Substitutions in a minibinder against a MarR family regulator

The target is the MarR family transcriptional regulator for hemolysin from Nitrobacteraceae.

Target sequence: MPPSQSHIHAEIGRLITRLGRIWRRESDQALSDHGLSYATAIPLLVLSRQGENVRQGVLADELGIEGPSLVRLIDLLESEGLVERREDPTDRRAKTLHLTVSGEAKVEETNRVLRRVRASLLKDIGSEELAVTFETLQRIEQRASRLQHAKSVQGKTPAGKTPAGKTAADKTAAEAR

Starting binder sequence: SGRFRRIERFAFREMKARVRGAGERLYARLEAGEITEAEYSRLFAEEVAEIQRQRAELLRASQ

Predicted starting complex, target first:
């Protein structure tokens, strides 16, 4: 028996939110089971996507963290041999970040683990059902994006801050999951 | 110094592609049941170590 439109409208937002939490939890557990921490794995994924010679400020912006937390994170990654600091050849006071070979290997391990999480969560769902679901979610996302853009155009004075506390790190982890 | 920087950029891109390629090949074998999780981890670590050695040699030879 298909649910009513009234029921779907009442529940779909709650379902999406709950699934997001479950997906995050399953991903975190899987990473932990393989000796990877979410706290270090996500910055490495960000660095891998950004390429070579990543300025520290870019990493901070992508992760949504401040200077002292960034310094501690970079120190940790460097102490584990996953990242190197190098001088910017155009500005000796600036440092850029590079993944080491071990860092790239860790990124690949992280992607493998998350790939398996996705396979597990999507098991036994037909490919046609999944394709329709994905397209529907994309349409919802696009509509939400258009609504946000319209608010920005009407409000010429920017509200400034990212609502709901989501960070670039969370987006990166969700996309990798 | 321009030549060295081009070699360094090439070595970085090469390293990244090779690490990914090793992972993909070994994952396909794992999925096919040809190797275990433990074998995957060992073989991947071996490929990474070789990539690291060859990259280091290339950079040293270019100095």
């Amino acid at each position: 028996m298909p649910p009513s439109q009234s029921h779907i409208h009442a529940e779909i937002g709650r379902l999406i939110t709950r699934l997001g939490r479950i997906w995050r939890r399953e991903s975190d557990q899987a990473l932990s089971d393989h000796g990877l921490s979410y706290a270090t794995a996500i910055p490495l994924l960000v660095l891998s996507r950004q390429g070579e010679n990543v300025r520290q400020g870019v990493l901070a912006d992508e992760l949504g963290i401040e200077g002292p937390s960034l310094v501690r994170l970079i120190d940790l990654l460097e102490s584990e041999g996953l990242v190197e600091r190098r001088e910017d050849p155009t500005d000796r006071r600036a440092k850029t970040l590079h993944l080491t070979v071990s860092g790239e290997a860790k990124v690949e391990e992280t992607n493998r683990v998350l790939r398996r999480v996705r396979a597990s969560l999507l098991k036994d769902i037909g490919s046609e059902e999944l394709a329709v679901t994905f397209e529907t979610l994309q349409r919802i996302e696009q509509r939400a994006s258009r609504l946000q853009h319209a608010k920005s155009v009407q409000g010429k004075t920017p509200a400034g801050k990212t609502p709901a506390g989501k960070t670039a790190a969370d987006k990166t982890a969700a996309e990798a999951r | 110094s321009g030549r060295f920087r081009r070699i360094e950029r090439f070595a970085f891109r090469e390293m990244k592609a090779r690490v990914r390629g090793a992972g993909e090949r070994l994952y396909a074998r794992l999925e096919a049941g040809e190797i275990t999780e433990a074998e995957y981890s060992r073989l991947f670590a071996e490929e990474v170590a070789e990539i690291q050695r060859q990259r280091a040699e290339l950079l040293r030879a270019s100095q």

All structures and outcomes described here are computed predictions, and none has been checked by experiment.

1. Q52V ranks far lower than the starting design. Q52, on the binder's second helix, rests against target V101, and with valine there the binder can no longer be placed reliably on the target. Valine is shorter and branches at the beta carbon, so it probably reaches less well and suits the helix less. The starting design remains the current lead.

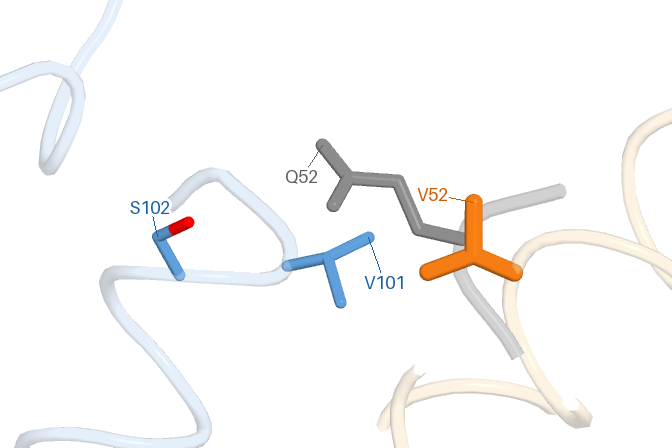
Q52V beside target V101 and S102, with the old side chain in gray, the new one in orange and target residues in blue. Here and below, any dashes link polar atoms that lie close in one sampled model; the discussion ignores those that don't recur across predictions.

2. F12L ranks higher and becomes the current lead. On the first helix, F12 lies against target E52, whereas leucine only grazes target R86, L99 and V101. Binder K16 gains a salt bridge to target E52 and a hydrogen bond to the L99 backbone, so removing the ring may let the lysine settle in. That apparently outweighs the costs: binder E8 and R13 lose their salt bridges to target R86 and E52, binder M15 eases off V101, and binder R9 approaches the like-charged R86.

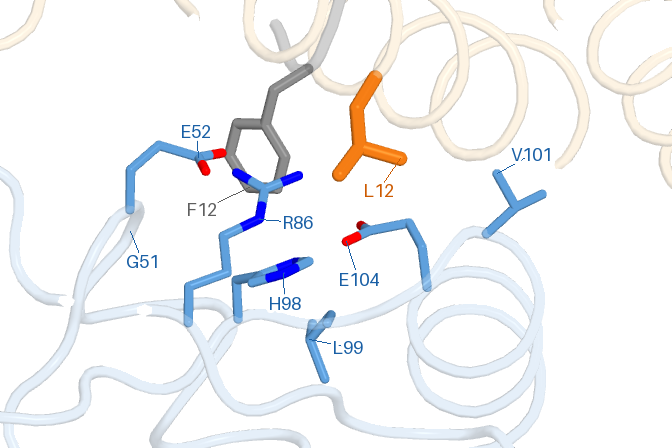
F12L with target E52, R86, L99 and V101.

3. With K16R the ranking hardly moves, and lysine is kept. Arginine gives up the salt bridge to target E52 and the hydrogen bond to the L99 backbone, but still lies along L99 and E104 and now pairs with the charge of E104. Trading one acidic partner for another seems to be an even exchange.

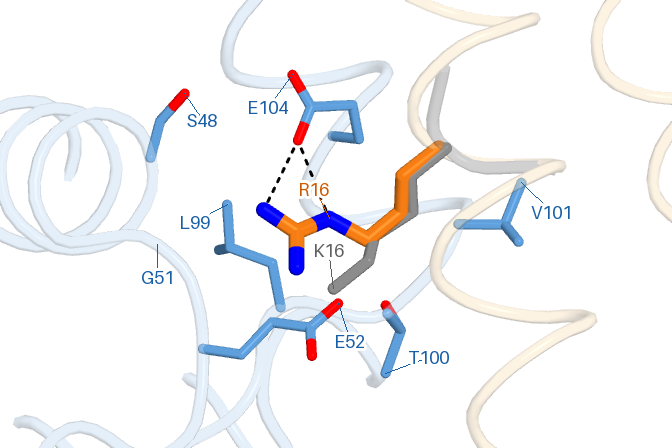
K16R among target E52, L99, T100, V101 and E104.

4. The F44V mutant ranks far lower and is dropped. F44 reaches from the binder's second helix to target A105 and E108, while the valine version has no dependable binding pose. A short, beta-branched side chain likely cannot span the gap to the target helix, and it may also weaken the binder's own helix.

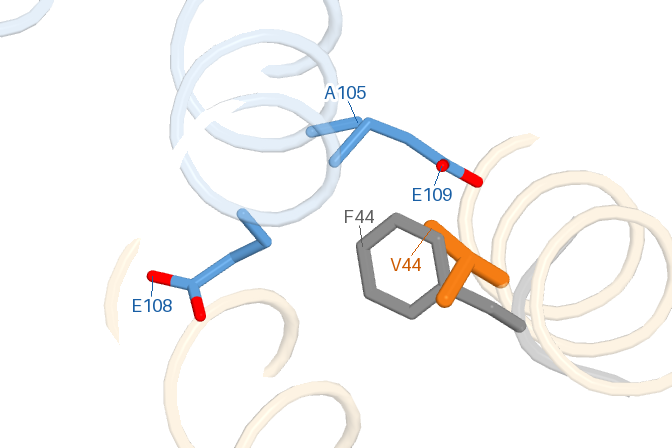
F44V opposite target A105, E108 and E109.

5. F44L ranks higher, giving F12L+F44L as the current lead. Leucine keeps the contact with target A105 and touches E109 in place of E108. Binder Y40 now meets E109 too, binder S41 hydrogen-bonds to it, and binder I51 reaches target V101, although binder V48 leaves A105 and binder Q52 loses a hydrogen bond to target S102. Leucine plausibly offers the reach that valine lacks while letting the helix sit more snugly than the ring does.

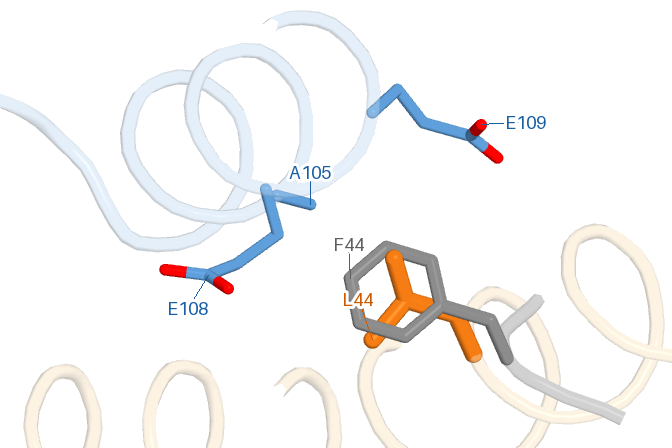
F44L opposite target A105, E108 and E109.

6. L58F ranks about level with the current lead and is not kept. Neither side chain makes a lasting contact with the target from this spot late in the second helix, so the larger ring has no obvious partner. Binder I51 slips away from target V101 at no apparent cost.

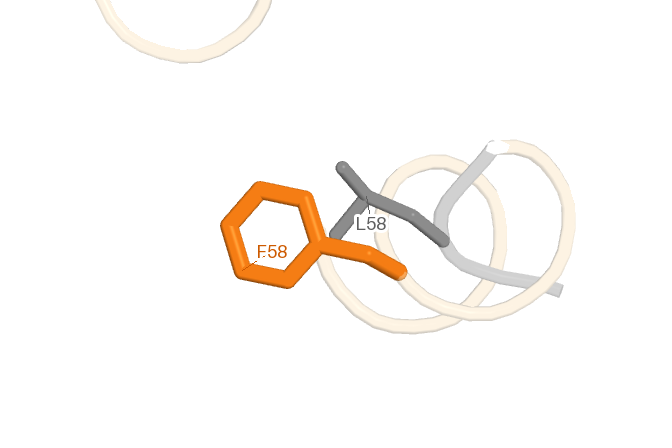
L58F, with no target residue near enough to be drawn.

7. Y40E sends the design far lower in the ranking, so tyrosine stays. Y40 lies against target E109 and R112, and the glutamate mutant yields no trustworthy model of the complex. Glutamate could in principle pair with R112, but it removes a broad ring and brings a negative charge near E109. Either effect could account for the fall.

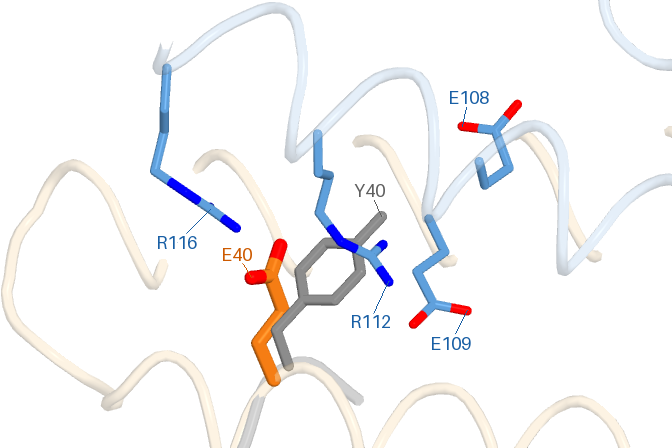
Y40E near target E108, E109, R112 and R116.

8. I51M ranks far lower and is set aside. Methionine touches target V101 just as isoleucine does, while binder V48 gains a contact with V101 and binder Q52 loses one. The longer side chain may disturb how this stretch of helix sits, but so modest a rearrangement does not really explain so large a drop.

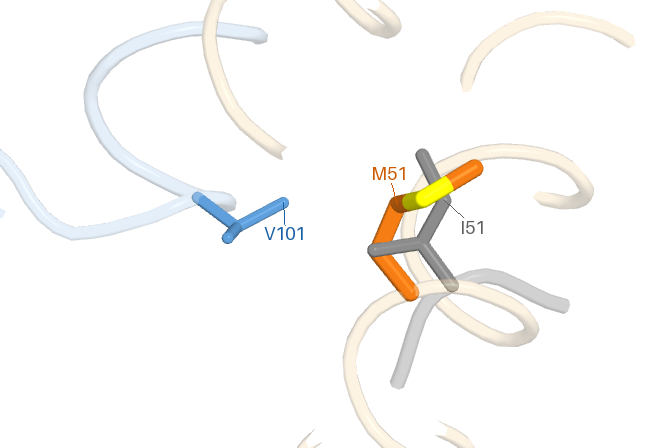
I51M next to target V101.

9. The substitution V19I ranks lower, and valine is retained. V19, on the first helix, sits against target E104 and A105. Isoleucine keeps those contacts and extends to V101, so nothing visible is lost. The space may simply be too tight for another carbon, and touching more of the target need not mean fitting it better.

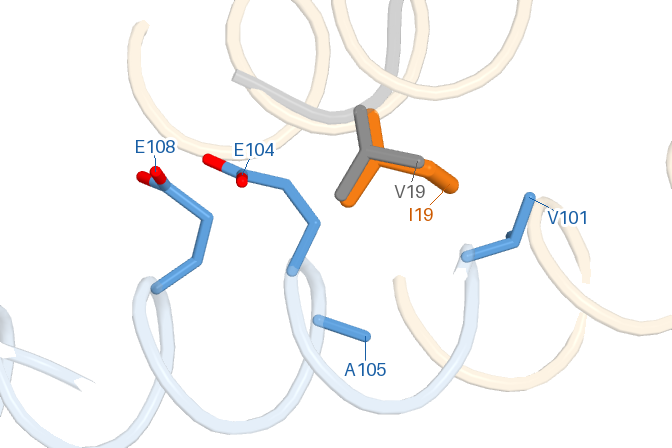
V19I facing target V101, E104, A105 and E108.

10. Y40F leaves the ranking essentially unchanged, and the current lead keeps tyrosine. Phenylalanine covers target E109 and R112 in the same way, so the hydroxyl looks dispensable. Taken with Y40E, this suggests that the ring does the work, probably by lying on the aliphatic stems of those charged side chains.

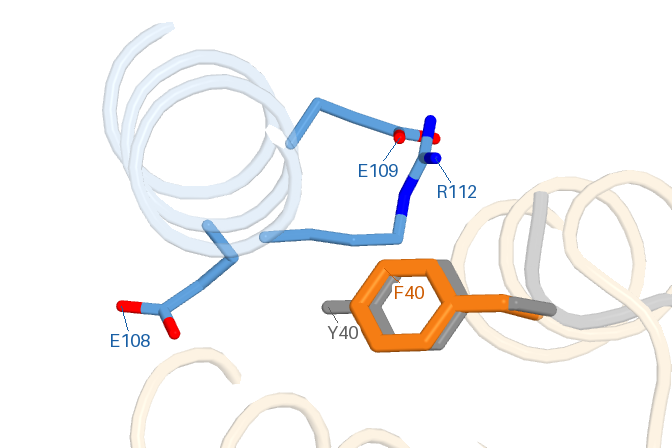
Y40F alongside target E108, E109 and R112.

11. E37V ranks far lower and is discarded. E37, near the start of the second helix, hydrogen-bonds to target H34 and forms salt bridges with R112 and R116. Valine merely touches H34, and the binder shifts on the target. Binder K16 lets go of target E52 and L99 and bonds to S48, while binder V19 meets E108 and binder R20 makes a backbone hydrogen bond with R112. The polar contacts of E37 thus appear to hold the whole interface in register.

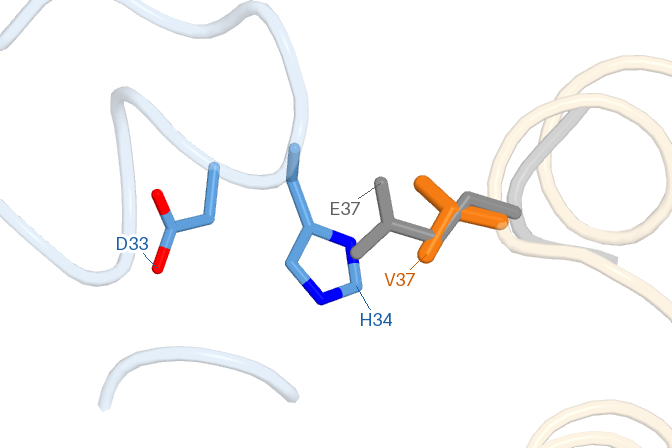
E37V near target D33 and H34, with the old binder laid onto the new pose.

12. E8D makes no real difference to the rank and is not carried forward. Binder E8 lost its salt bridge to target R86 when F12L came in, and here neither glutamate nor aspartate engages the target consistently. Shortening the side chain while keeping its charge presumably has little to disturb.

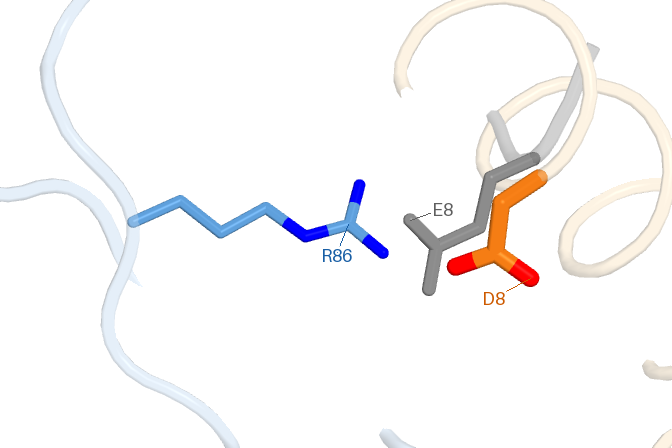
E8D with target R86.

13. R20S ranks lower, so arginine stays. R20 stretches from the first helix along target E104 and forms a salt bridge with it. Serine offers a hydrogen bond to target E108 instead. On this acidic face of the target, a small neutral group is probably poor compensation for a long, positive side chain.

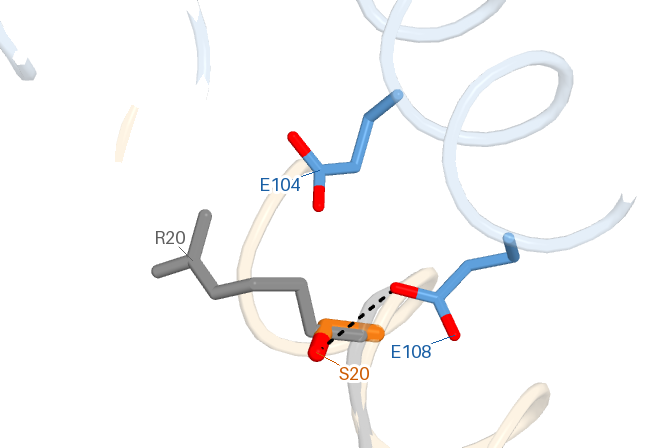
R20S across from target E104 and E108.

14. The M15A mutant ranks higher, and the current lead becomes F12L+M15A+F44L. Methionine and alanine both only skim target V101. No contact is gained, and binder L44 and I51 lose theirs with target A105 and V101, respectively, so the contacts do not explain the rise. Alanine may help by favoring the helix and removing a flexible side chain that contributes little.

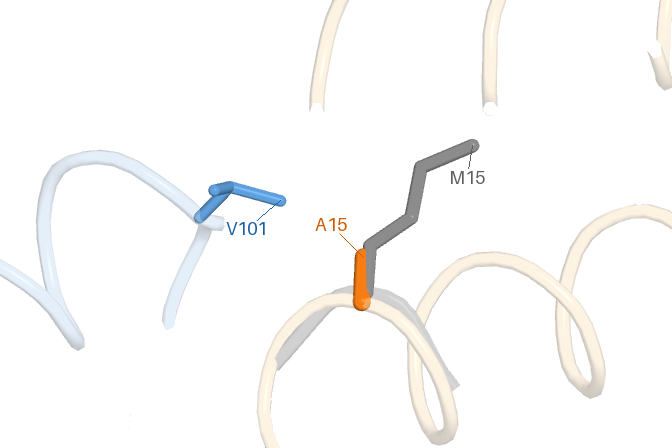
M15A beside target V101.

15. E37Y ranks lower than the current lead, which keeps glutamate. Tyrosine leans on target H34 and R112 but reproduces neither the hydrogen bond to H34 nor the salt bridges to R112 and R116. Binder K16 also loses its pairing with target E52, and binder Y40 and L44 come off target E109. Bulk seems to replace the polar anchoring only in part.

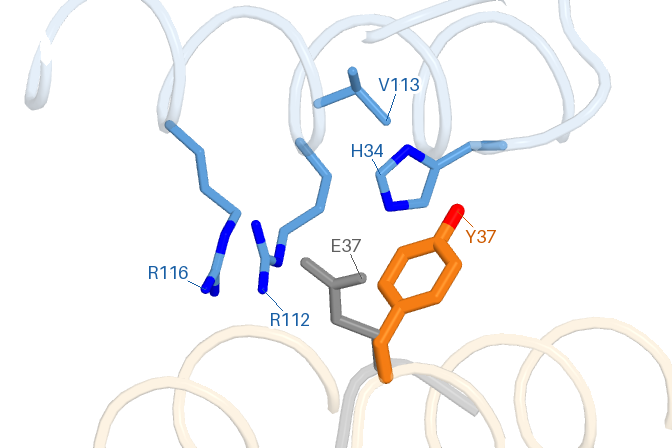
E37Y among target H34, R112, V113 and R116.

16. K16Y ranks on a par with the current lead and is not adopted. Tyrosine preserves the hydrogen bond to the target L99 backbone and the contacts with L99 and E104, while losing T100, V101 and the E52 salt bridge. Binder R13 now pairs with target E52, binder R9 rests on it, and binder E8 pairs with target R86. These neighbors may make up for the missing charge.

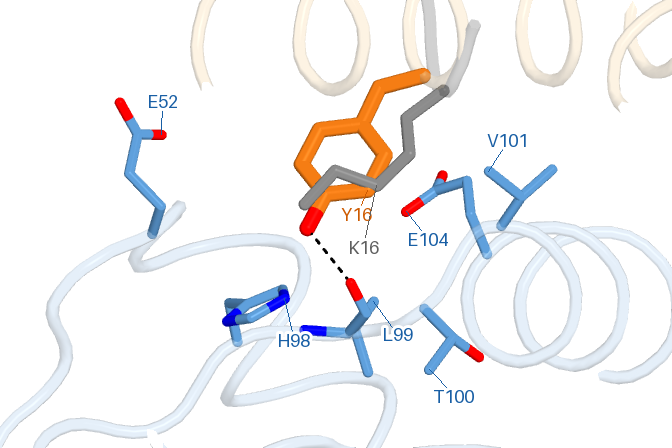
K16Y with target E52, L99, T100, V101 and E104.

17. After Y27R the rank is much the same, and tyrosine stays. Y27, late in the first helix, lies against target R112 and R115. Arginine still touches R115 and gains a salt bridge to target E108, but its charge sits close to that of R115, and binder R20 loses contact with E108. The gain and the costs seem to cancel.

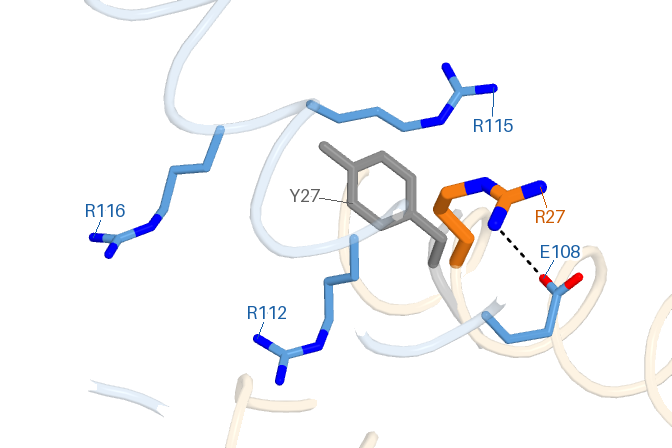
Y27R near target E108, R112, R115 and R116.

18. E37H ranks about even with the current lead, so glutamate is retained. Histidine loses the salt bridges and the bond to target H34, yet it hydrogen-bonds to target R112 and lies against R112 and R116. A negative charge is evidently not required here. What glutamate and histidine share, and valine and tyrosine lack in these models, is a polar bond to R112.

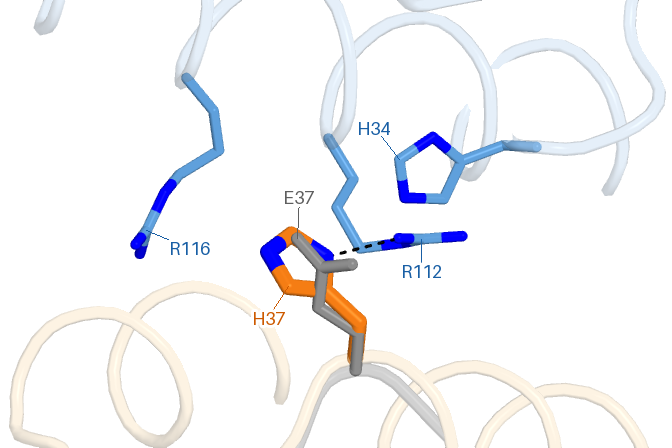
E37H facing target H34, R112 and R116.

19. Q52M ranks neither appreciably higher nor lower, and glutamine is kept. Methionine rests on target V101 as glutamine does. Since a nonpolar side chain of similar length serves equally well, the fall with Q52V more likely reflects valine's shape than the loss of the amide, though that mutant was made in the starting design.

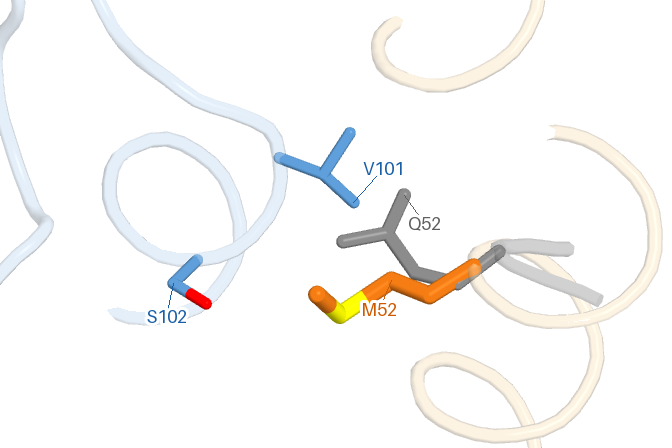
Q52M beside target V101 and S102.

The best design overall is F12L+M15A+F44L, which ranks far higher than the start and has a confidently predicted interface.

Final binder sequence: SGRFRRIERFALREAKARVRGAGERLYARLEAGEITEAEYSRLLAEEVAEIQRQRAELLRASQ

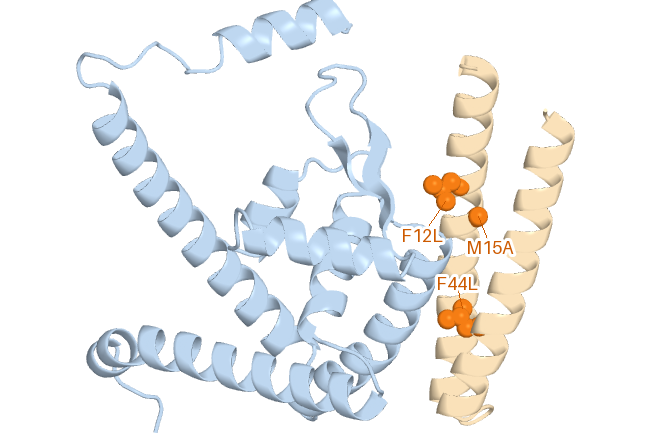
The whole final complex, with the target in pale blue, the binder in pale orange and the side chains that differ from the start as orange spheres.

The predictions favor a binder that lays two helices along the target helix running from V101 to R116. At the basic end of that stretch, binder position 37 does best with a side chain that makes a polar bond to target R112, either glutamate or histidine. Position 40 favors an aromatic ring over target E109 and R112, with binder S41 hydrogen-bonding to both, and position 44 prefers leucine to phenylalanine. Position 27 accepts tyrosine or arginine against target R115.

Around the acidic target residue E104, the predictions favor arginine over serine at binder position 20 and valine over isoleucine at 19. Position 16 suits a long side chain that reaches target L99 and E104, and lysine, arginine and tyrosine all serve. Near target V101, the preferred binder residues are the smaller leucine at 12 and alanine at 15, isoleucine at 51, and an unbranched glutamine or methionine at 52. Positions 8 and 58 are indifferent to the substitutions tried.

The substitutions most damaging to predicted binding are valine at 37, 44 or 52, glutamate at 40 and methionine at 51. Tyrosine at 37, isoleucine at 19 and serine at 20 cost less, but the predictions disfavor them too.